# Side-chain swaps in a minibinder against a Pleosporales acyl-CoA N-acyltransferase

The target was an acyl-CoA N-acyltransferase from Pleosporales, possibly a single domain of it.

Target sequence: MPSSSPAPPPQWIVTPVPPSSQDEILPFIAFARKCMFPNHTLTPDTSSLLSTPDSAFFCARSTQGSLIGIIGFIPYDFRFPHLSFQEKYKSFSTVEIIRLFVLPEWRGQGVAGALWDAVEEEAGRRKVECMYLHTHPFLEGAEGFWEKRGFEVVLKEEDGVWGTVHMERRLCGDQ

Starting binder: VSFIEFFLIILIEKLNGAKDYAEFYETKKEFKEELKKKGASKEEIKMVQDILDDYKFKYYSDA

Structure prediction before any mutation:
Amino acid sequence: MPSSSPAPPPQWIVTPVPPSSQDEILPFIAFARKCMFPNHTLTPDTSSLLSTPDSAFFCARSTQGSLIGIIGFIPYDFRFPHLSFQEKYKSFSTVEIIRLFVLPEWRGQGVAGALWDAVEEEAGRRKVECMYLHTHPFLEGAEGFWEKRGFEVVLKEEDGVWGTVHMERRLCGDQ
Amino acid sequence: VSFIEFFLIILIEKLNGAKDYAEFYETKKEFKEELKKKGASKEEIKMVQDILDDYKFKYYSDA
């Protein structure tokens, strides 16, 4: 009887994104935002995103080298002054999880989970104490994805079409 | 020009000049209060809300 074949190599890999990759990565992020928010045309200036101090970014690529997914984090920046829950972040090392996206044809294969695993490992290595993110109810599956990864809702806003859901996860630093 | 046309021109100028979310938020508050003071129609309120929603997008990080 022939032995079973060895498992095939993974069809994709996750690697860190250096700031020098911006000419490839920034267009992919812009494409992702158009896919996620097709009805909104004003986009942020992302020209300095990958060089944000103390940030980290990870991409997923096919075995042929094509970008298929992205995730990153930045230091929490207090840019939303109305969010009273954020005061505790002055006492904790906190990062904001940003820019999670996987190409539609690559979904359902664990790519988003692997991108998250890279962020979680790096945040742990940096001794990050808290993680913050926001998402929206019209992004199907997003809130549930984050809840499965230990994030809890801290505020649901009634802010027009956005309905912004703010979530956080404390890491093992609450001592 | 109509009230709403002038109102939108000034609003957009201030929104383009906002350096951060705090300035956006203050501008939003000021202009929504002025809209209420003027007794704006539902259509005028929606025009302003659509613009504010579009500019707010600049500050979101898509998680």
């Amino acid at each position: 009887m022939p032995s079973s074949s060895p498992a095939p190599p993974p069809q994709w890999i996750v690697t860190p994104v250096p700031p020098s990759s911006q000419d490839e990565i920034l267009p992919f992020i812009a494409f992702a935002r158009k896919c996620m928010f097709p009805n909104h045309t004003l986009t942020p200036d992302t020209s300095s995103l990958l060089s944000t101090p103390d940030s980290a970014f990870f991409c997923a690529r096919s075995t042929q080298g094509s970008l298929i997914g992205i995730i990153g984090f930045i230091p929490y920046d207090f840019r939303f002054p109305h969010l009273s829950f954020q005061e505790k972040y002055k006492s904790f090392s906190t990062v904001e999880i940003i820019r999670l996206f996987v190409l539609p044809e690559w979904r359902g294969q664990g790519v988003a989970g692997a991108l998250w695993d890279a962020v979680e490992e790096e945040a742990g290595r940096r001794k990050v104490e808290c993680m913050y993110l926001h998402t929206h109810p019209f992004l199907e599956g997003a809130e549930g994805f984050w809840e499965k990864r230990g994030f809890e809702v801290v505020l649901k806003e009634e802010d027009g079409v956005w309905g912004t859901v703010h979530m956080e996860r404390r890491l093992c630093g609450d001592q | 020009v109509s009230f709403i046309e002038f109102f939108l021109i000034i609003l957009i100028e201030k929104l383009n000049g906002a350096k951060d979310y705090a300035e956006f938020y203050e501008t939003k508050k000021e202009f929504k209060e002025e809209l209420k003071k003027k007794g704006a129609s539902k259509e005028e309120i929606k025009m302003v809300q659509d613009i504010l929603d579009d500019y707010k997008f600049k500050y979101y990080s898509d998680a």

All structures and binding changes were computed predictions of each variant's interface, not measurements.

## 1. Lys56Arg

With Lys56Arg installed, the binder was predicted to be superior to the starting design and became the incumbent, the best so far. Lysine had paired only with target Asp159. Arginine's broad guanidinium bridged both Glu157 and Asp159, and the residue also touched Trp162, plausibly explaining the gain. Binder Lys28 and Lys32 gained salt bridges to Asp159, and binder Gln49 reached target Gly160.

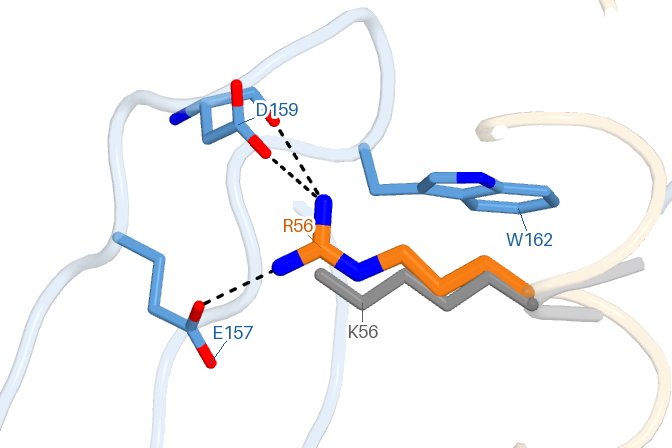
Lys56Arg near target Glu157, Asp159 and Trp162, with the old side chain gray, the new one orange and target residues blue. Each close-up shows one of several predicted models, with close polar atoms joined by dashes; the description keeps to bonds found in a majority of the models.

## 2. Asp53Thr and Ser61Lys

Between the incumbent and the Asp53Thr/Ser61Lys variant, the better predicted binder was the incumbent. Thr53 lost aspartate's hydrogen bond to the backbone of target Val161. Lys61 gave up serine's hydrogen bonds to target Arg79 and Glu96 and brought positive charge near Arg79. Either swap could have been responsible.

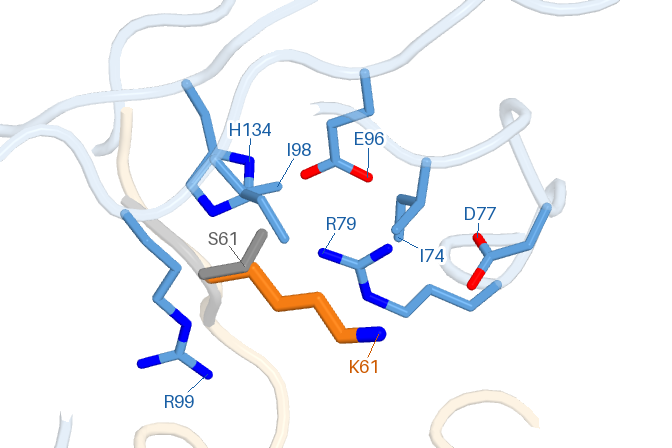
Ser61Lys near target Arg79, Glu96 and Ile98.

## 3. Tyr55Val and Lys58Tyr

Swapping in Tyr55Val and Lys58Tyr left a far weaker predicted binder. Both original side chains had rested against target Leu42. The variant could not be placed reliably, so its contacts offered no explanation.

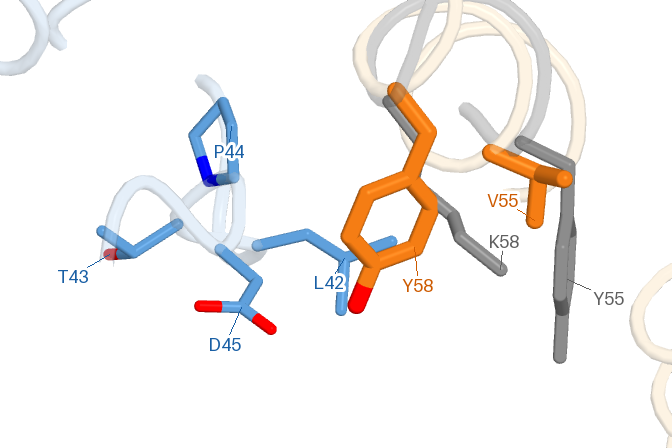
Tyr55Val and Lys58Tyr near target Leu42 and Pro44.

## 4. Phe57Ile and Ser61Asn

With Phe57Ile and Ser61Asn installed, the binder was predicted to be markedly inferior. Ile57 kept most of phenylalanine's neighbours but lost its packing and backbone hydrogen bond with target Arg33. Asn61 hydrogen-bonded to target Arg99 instead of Arg79. Isoleucine's branching may have suited the helix poorly, although neither swap was isolated.

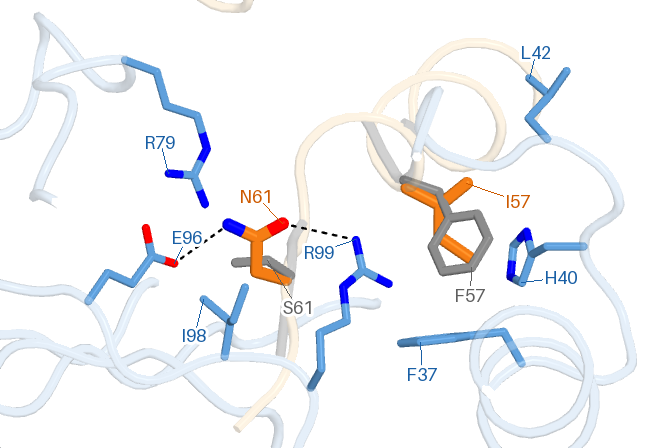
Phe57Ile and Ser61Asn near target Phe37, His40, Glu96 and Arg99.

## 5. Lys28Phe and Asp53Phe

Of the incumbent and the Lys28Phe/Asp53Phe variant, the incumbent was by far the better predicted binder. Phe28 lost the salt bridge to target Asp159 and found no lasting partner. Phe53 still touched target Val161 and Trp162 but hydrogen-bonded to neither, suggesting that aromatic bulk could not replace polar contacts along this loop.

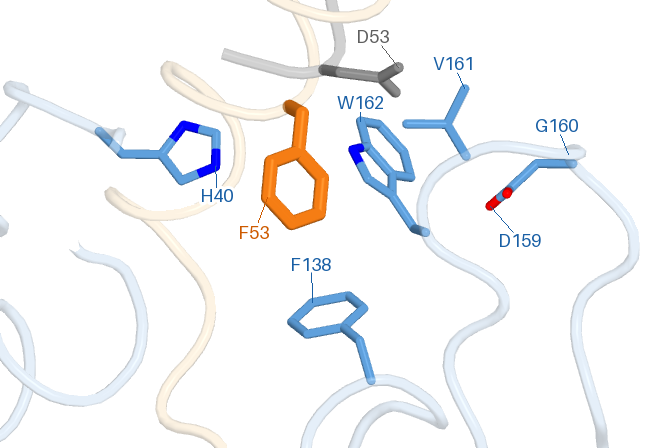
Asp53Phe near target Gly160, Val161 and Trp162.

## 6. Tyr25Arg and Ser61Asp

Introducing Tyr25Arg and Ser61Asp weakened predicted binding. Arg25 still lay against target His82, but binder Ala22 left target Pro81. Asp61 formed salt bridges with target Arg33 and Arg99 while losing the backbone pairing with Arg99. The new charge pairs apparently did not offset the losses.

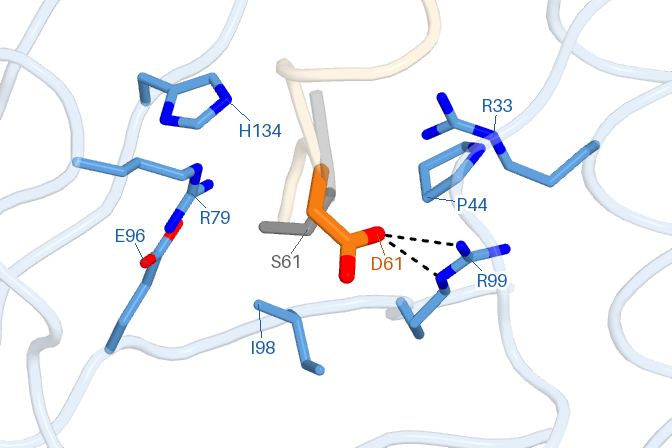
Ser61Asp near target Arg33, Ile98 and Arg99.

## 7. Tyr25Thr

With Tyr25Thr alone, the binder was predicted to be greatly inferior. Tyrosine had packed against target His82, whereas threonine made no stable contact. Binder Lys28 and Lys32, on the same helix, also lost target Asp159, suggesting that the large ring helped seat this helix.

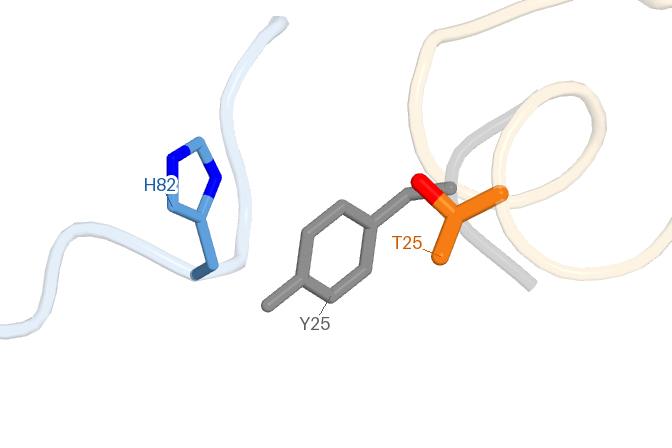
Tyr25Thr near target His82.

## 8. Ala22Glu and Tyr59Arg

Against the Ala22Glu/Tyr59Arg variant, the incumbent was much the better predicted binder. Ala22 had touched target Pro81, and the backbone of Tyr59 had hydrogen-bonded to target Arg79. No dependable binding arrangement emerged with the two charged replacements, leaving the cause unresolved.

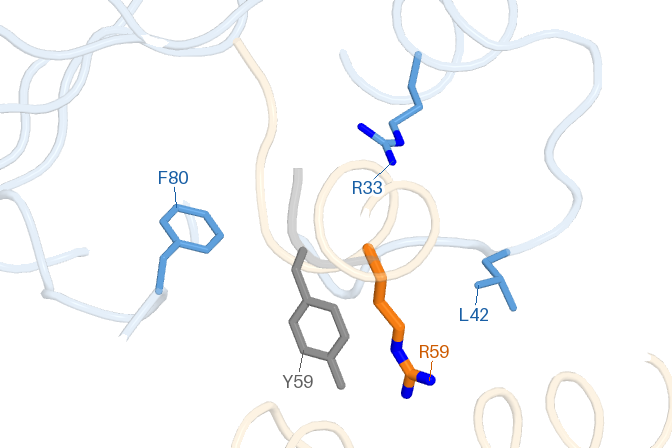
Tyr59Arg near target Arg33, Leu42 and Phe80.

## 9. Ser61Asp and Asp62Asn

Swapping in Ser61Asp and Asp62Asn gave a weaker predicted binder. Asp61 again paired with target Arg33 and Arg99 while losing its backbone bonding to Arg99. Neutral Asn62 exchanged a salt bridge with Arg33 for a hydrogen bond and lost target His136. Disturbed hydrogen bonding along the binder's tail may have contributed.

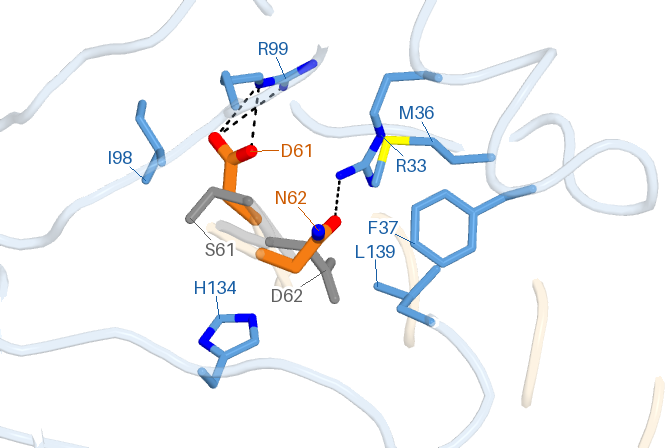
Ser61Asp and Asp62Asn near target Arg33, Arg99 and His134.

## 10. Phe57Asn and Ala63Leu

With Phe57Asn and Ala63Leu installed, the binder was predicted to be far inferior. Asn57 no longer packed against target Arg33, Phe37 or Leu42. Leu63 still touched target Leu133 and Trp146 but lost alanine's backbone hydrogen bonds to His134, Thr135 and Trp146. Leucine may have been too bulky to seat the terminus, though its effect was not isolated.

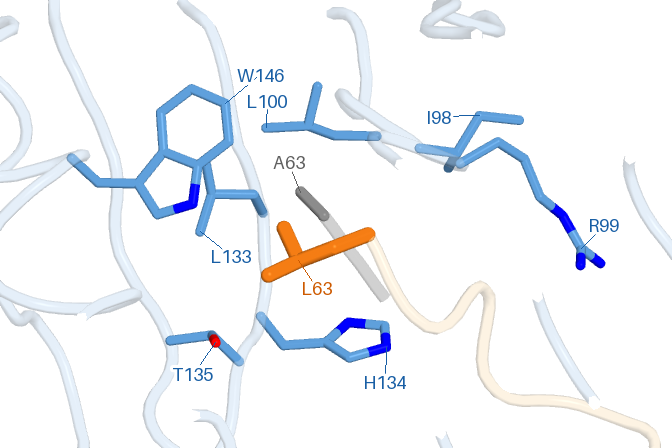
Ala63Leu near target Leu133, His134, Thr135 and Trp146.

## 11. Tyr25Thr and Asp62Ala

Of the incumbent and the Tyr25Thr/Asp62Ala variant, the incumbent was expected to bind far better. Thr25 again lost target His82. Ala62 retained only backbone pairing with target Arg99, shedding contacts with Arg33, Phe37 and His136. Because Tyr25Thr alone had been very costly, alanine's share remained unclear.

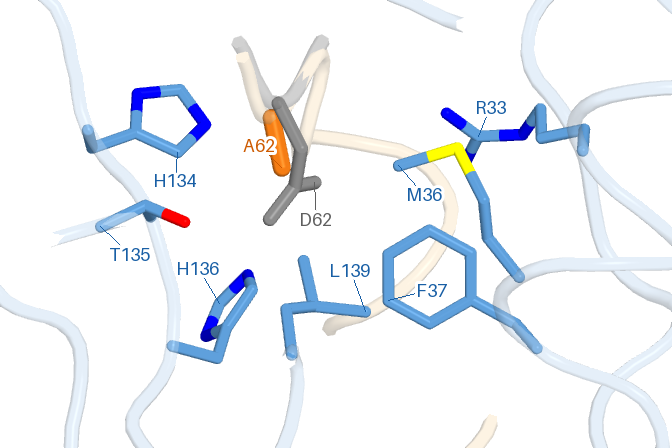
Asp62Ala near target Arg33, Phe37 and His136.

## 12. Phe57Leu

Introducing Phe57Leu sharply weakened predicted binding. Leucine kept target Phe37, His40 and Trp162 and the backbone bond to Arg33, but no longer packed against Arg33 or Leu42. The binder's Lys28, Lys32 and Gln49 contacts also disappeared. Hydrophobicity alone seemed insufficient, and side-chain shape may have mattered.

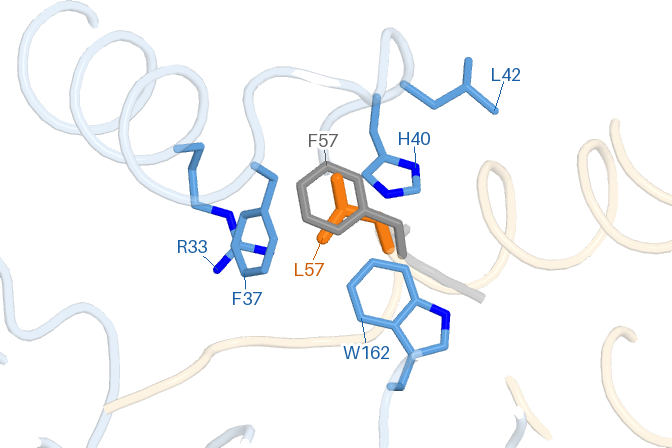
Phe57Leu near target Arg33, Phe37, Leu42 and Trp162.

## 13. Arg56Asn and Asp62Ser

With Arg56Asn and Asp62Ser installed, the binder was predicted to be superior and became the incumbent. Asn56 kept only target Trp162, giving up the Glu157 and Asp159 salt bridges. Ser62 lost target Arg33 and Phe37 but kept hydrogen bonds to Arg99 and His136, while binder Ser61 lost its bond to target Arg79. These losses did not explain the gain, and neither swap could be credited alone.

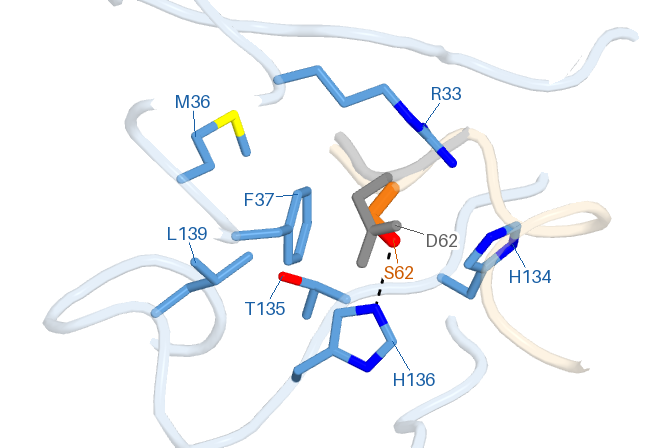
Asp62Ser near target Arg33, Phe37 and His136.

## 14. Asp53Glu and Ser62Asp

Between the new incumbent and the Asp53Glu/Ser62Asp variant, the incumbent was by far the better predicted binder. Glu53 touched target His40 but lost Gly160, Val161 and the backbone bond to Trp162, suggesting that it was too long for the loop. The restored Asp62 packed against target Phe37 and Leu139 without recovering the Arg33 salt bridge, and may also have contributed.

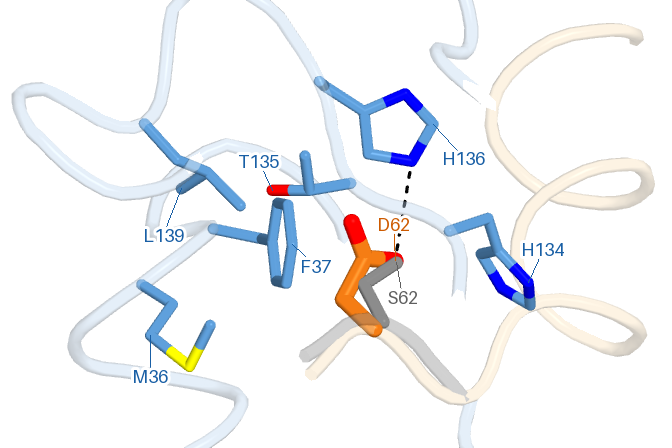
Ser62Asp near target Phe37, His136 and Leu139.

## 15. Tyr21Val and Tyr25Leu

Swapping in Tyr21Val and Tyr25Leu left a much weaker predicted binder, with no reliable placement on the target. Tyr21 had contacted target Phe80 and His82, and Tyr25 had contacted His82. The smaller aliphatic side chains may have covered this aromatic patch poorly.

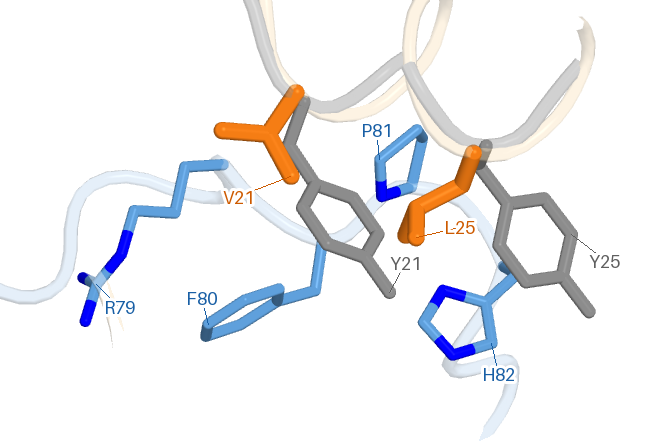
Tyr21Val and Tyr25Leu, overlaid on the earlier design's pose, near target Phe80 and His82.

## 16. Lys28Asn and Asp53Ser

With Lys28Asn and Asp53Ser installed, the binder was predicted to be markedly inferior. Asn28 lost target Asp159, as did binder Lys32. Ser53 hydrogen-bonded to target His40 and Trp162 but left Gly160 and Val161. Polarity alone apparently could not preserve the hold on this loop.

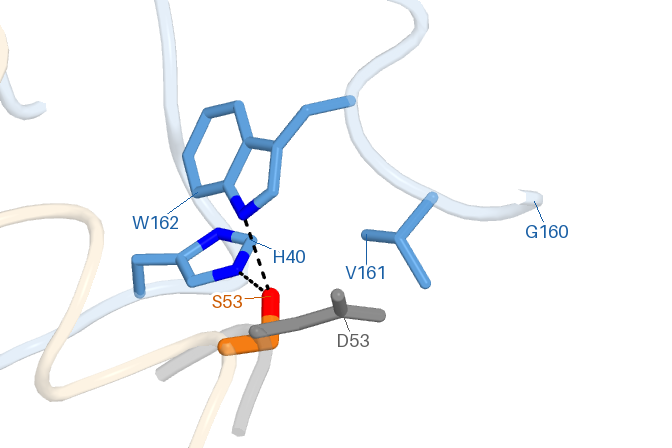
Asp53Ser near target His40, Val161 and Trp162.

## 17. Tyr21Phe and Phe57Ala

Of the incumbent and the Tyr21Phe/Phe57Ala variant, the better predicted binder was the variant, which became the incumbent. Lacking the hydroxyl, Phe21 added target Arg79 and Pro81 to its Phe80 and His82 contacts. Ala57 kept only target Trp162 and the backbone bond to Arg33. Broader packing at 21, or alanine's small size and helix preference, might have helped, but the effects were not separated.

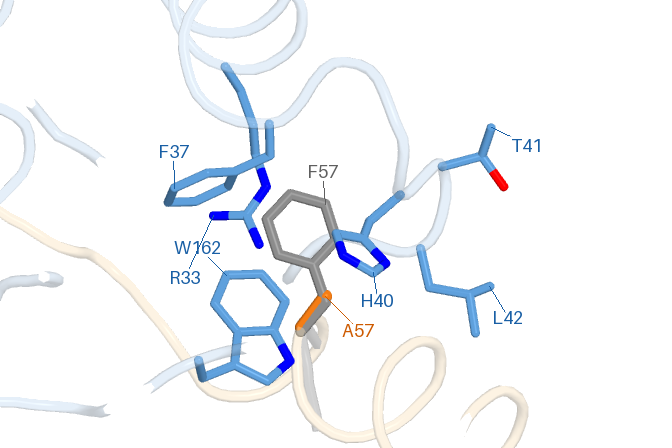
Phe57Ala near target Arg33, Phe37, His40 and Trp162.

## 18. Ser61Asp

Introducing Ser61Asp alone left predicted binding essentially unchanged, and the incumbent was retained. Aspartate gained salt bridges to target Arg79 and Arg99 but sat near acidic Glu96, so attraction and repulsion may have cancelled. Unlike in variants 6 and 9, its backbone pairing with Arg99 survived.

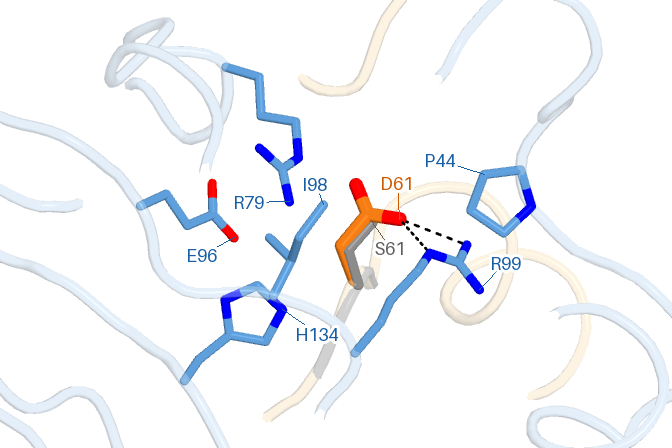
Ser61Asp near target Arg79, Glu96 and Arg99.

## 19. Ala57Glu and Lys58Arg

With Ala57Glu and Lys58Arg installed, the binder was predicted to be far inferior. Glu57 gained a salt bridge to target Arg33 and packed against Phe37 and His40, while Arg58 kept lysine's contact with target Leu42. The contacts did not explain the decline, although placing a charge among aromatic residues may have been costly.

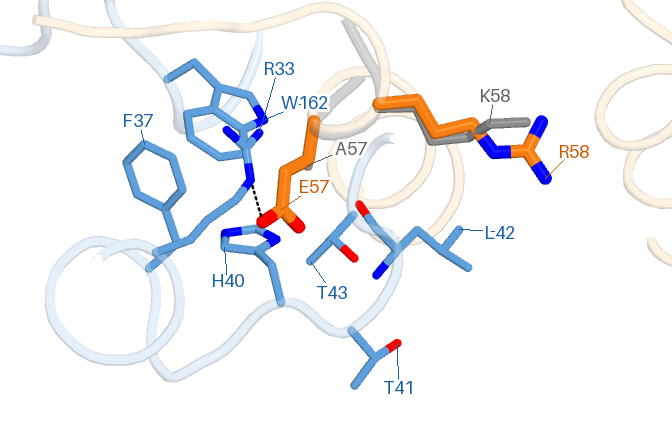
Ala57Glu and Lys58Arg near target Arg33, Phe37 and Leu42.

## What the predictions favored

Variant 17 was the best design, carrying Tyr21Phe, Lys56Asn, Phe57Ala and Asp62Ser. It had a confidently modelled interface and was predicted to bind far better than the starting design.

Final binder: VSFIEFFLIILIEKLNGAKDFAEFYETKKEFKEELKKKGASKEEIKMVQDILDDYNAKYYSSA

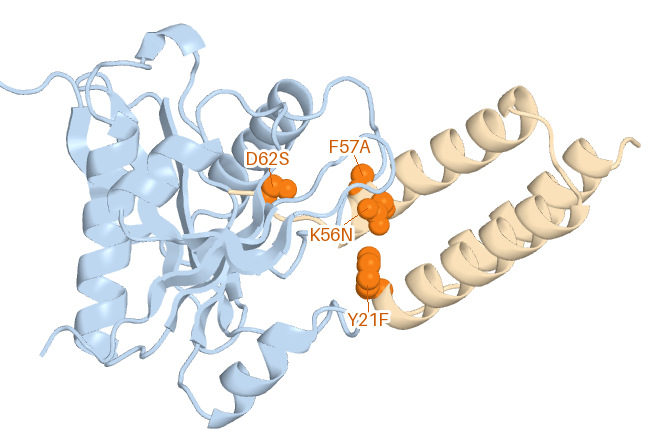
The final complex, with the target pale blue, the binder pale orange and side chains differing from the start shown as orange spheres.

The predictions favored aromatic rings at binder positions 21 and 25, against the target's Arg79–His82 loop. They also favored keeping binder Asp53 against target Gly160–Trp162, with Lys28 and Lys32 facing target Asp159. Every replacement of Asp53 fared worse, though always alongside another swap. At binder position 56, arginine surpassed lysine, yet its salt bridges were dispensable when asparagine accompanied Ser62.

Binder Tyr55 and Lys58 covered target Leu42, and Tyr60, never varied, lay among target Phe80, His134, His136 and Trp162. The binder's tail suited small residues, Ser61, Ser62 and Ala63, that preserved backbone bonds to target Arg99 and His134, with aspartate tolerated at 61 in the final design. Position 57 accepted phenylalanine, or alanine alongside Phe21.

The predictions argued against threonine at 25 and leucine at 57 and, less directly, against isoleucine, asparagine or glutamate at 57, bulk at 61 or 63, and adding salt bridges at the expense of backbone pairing.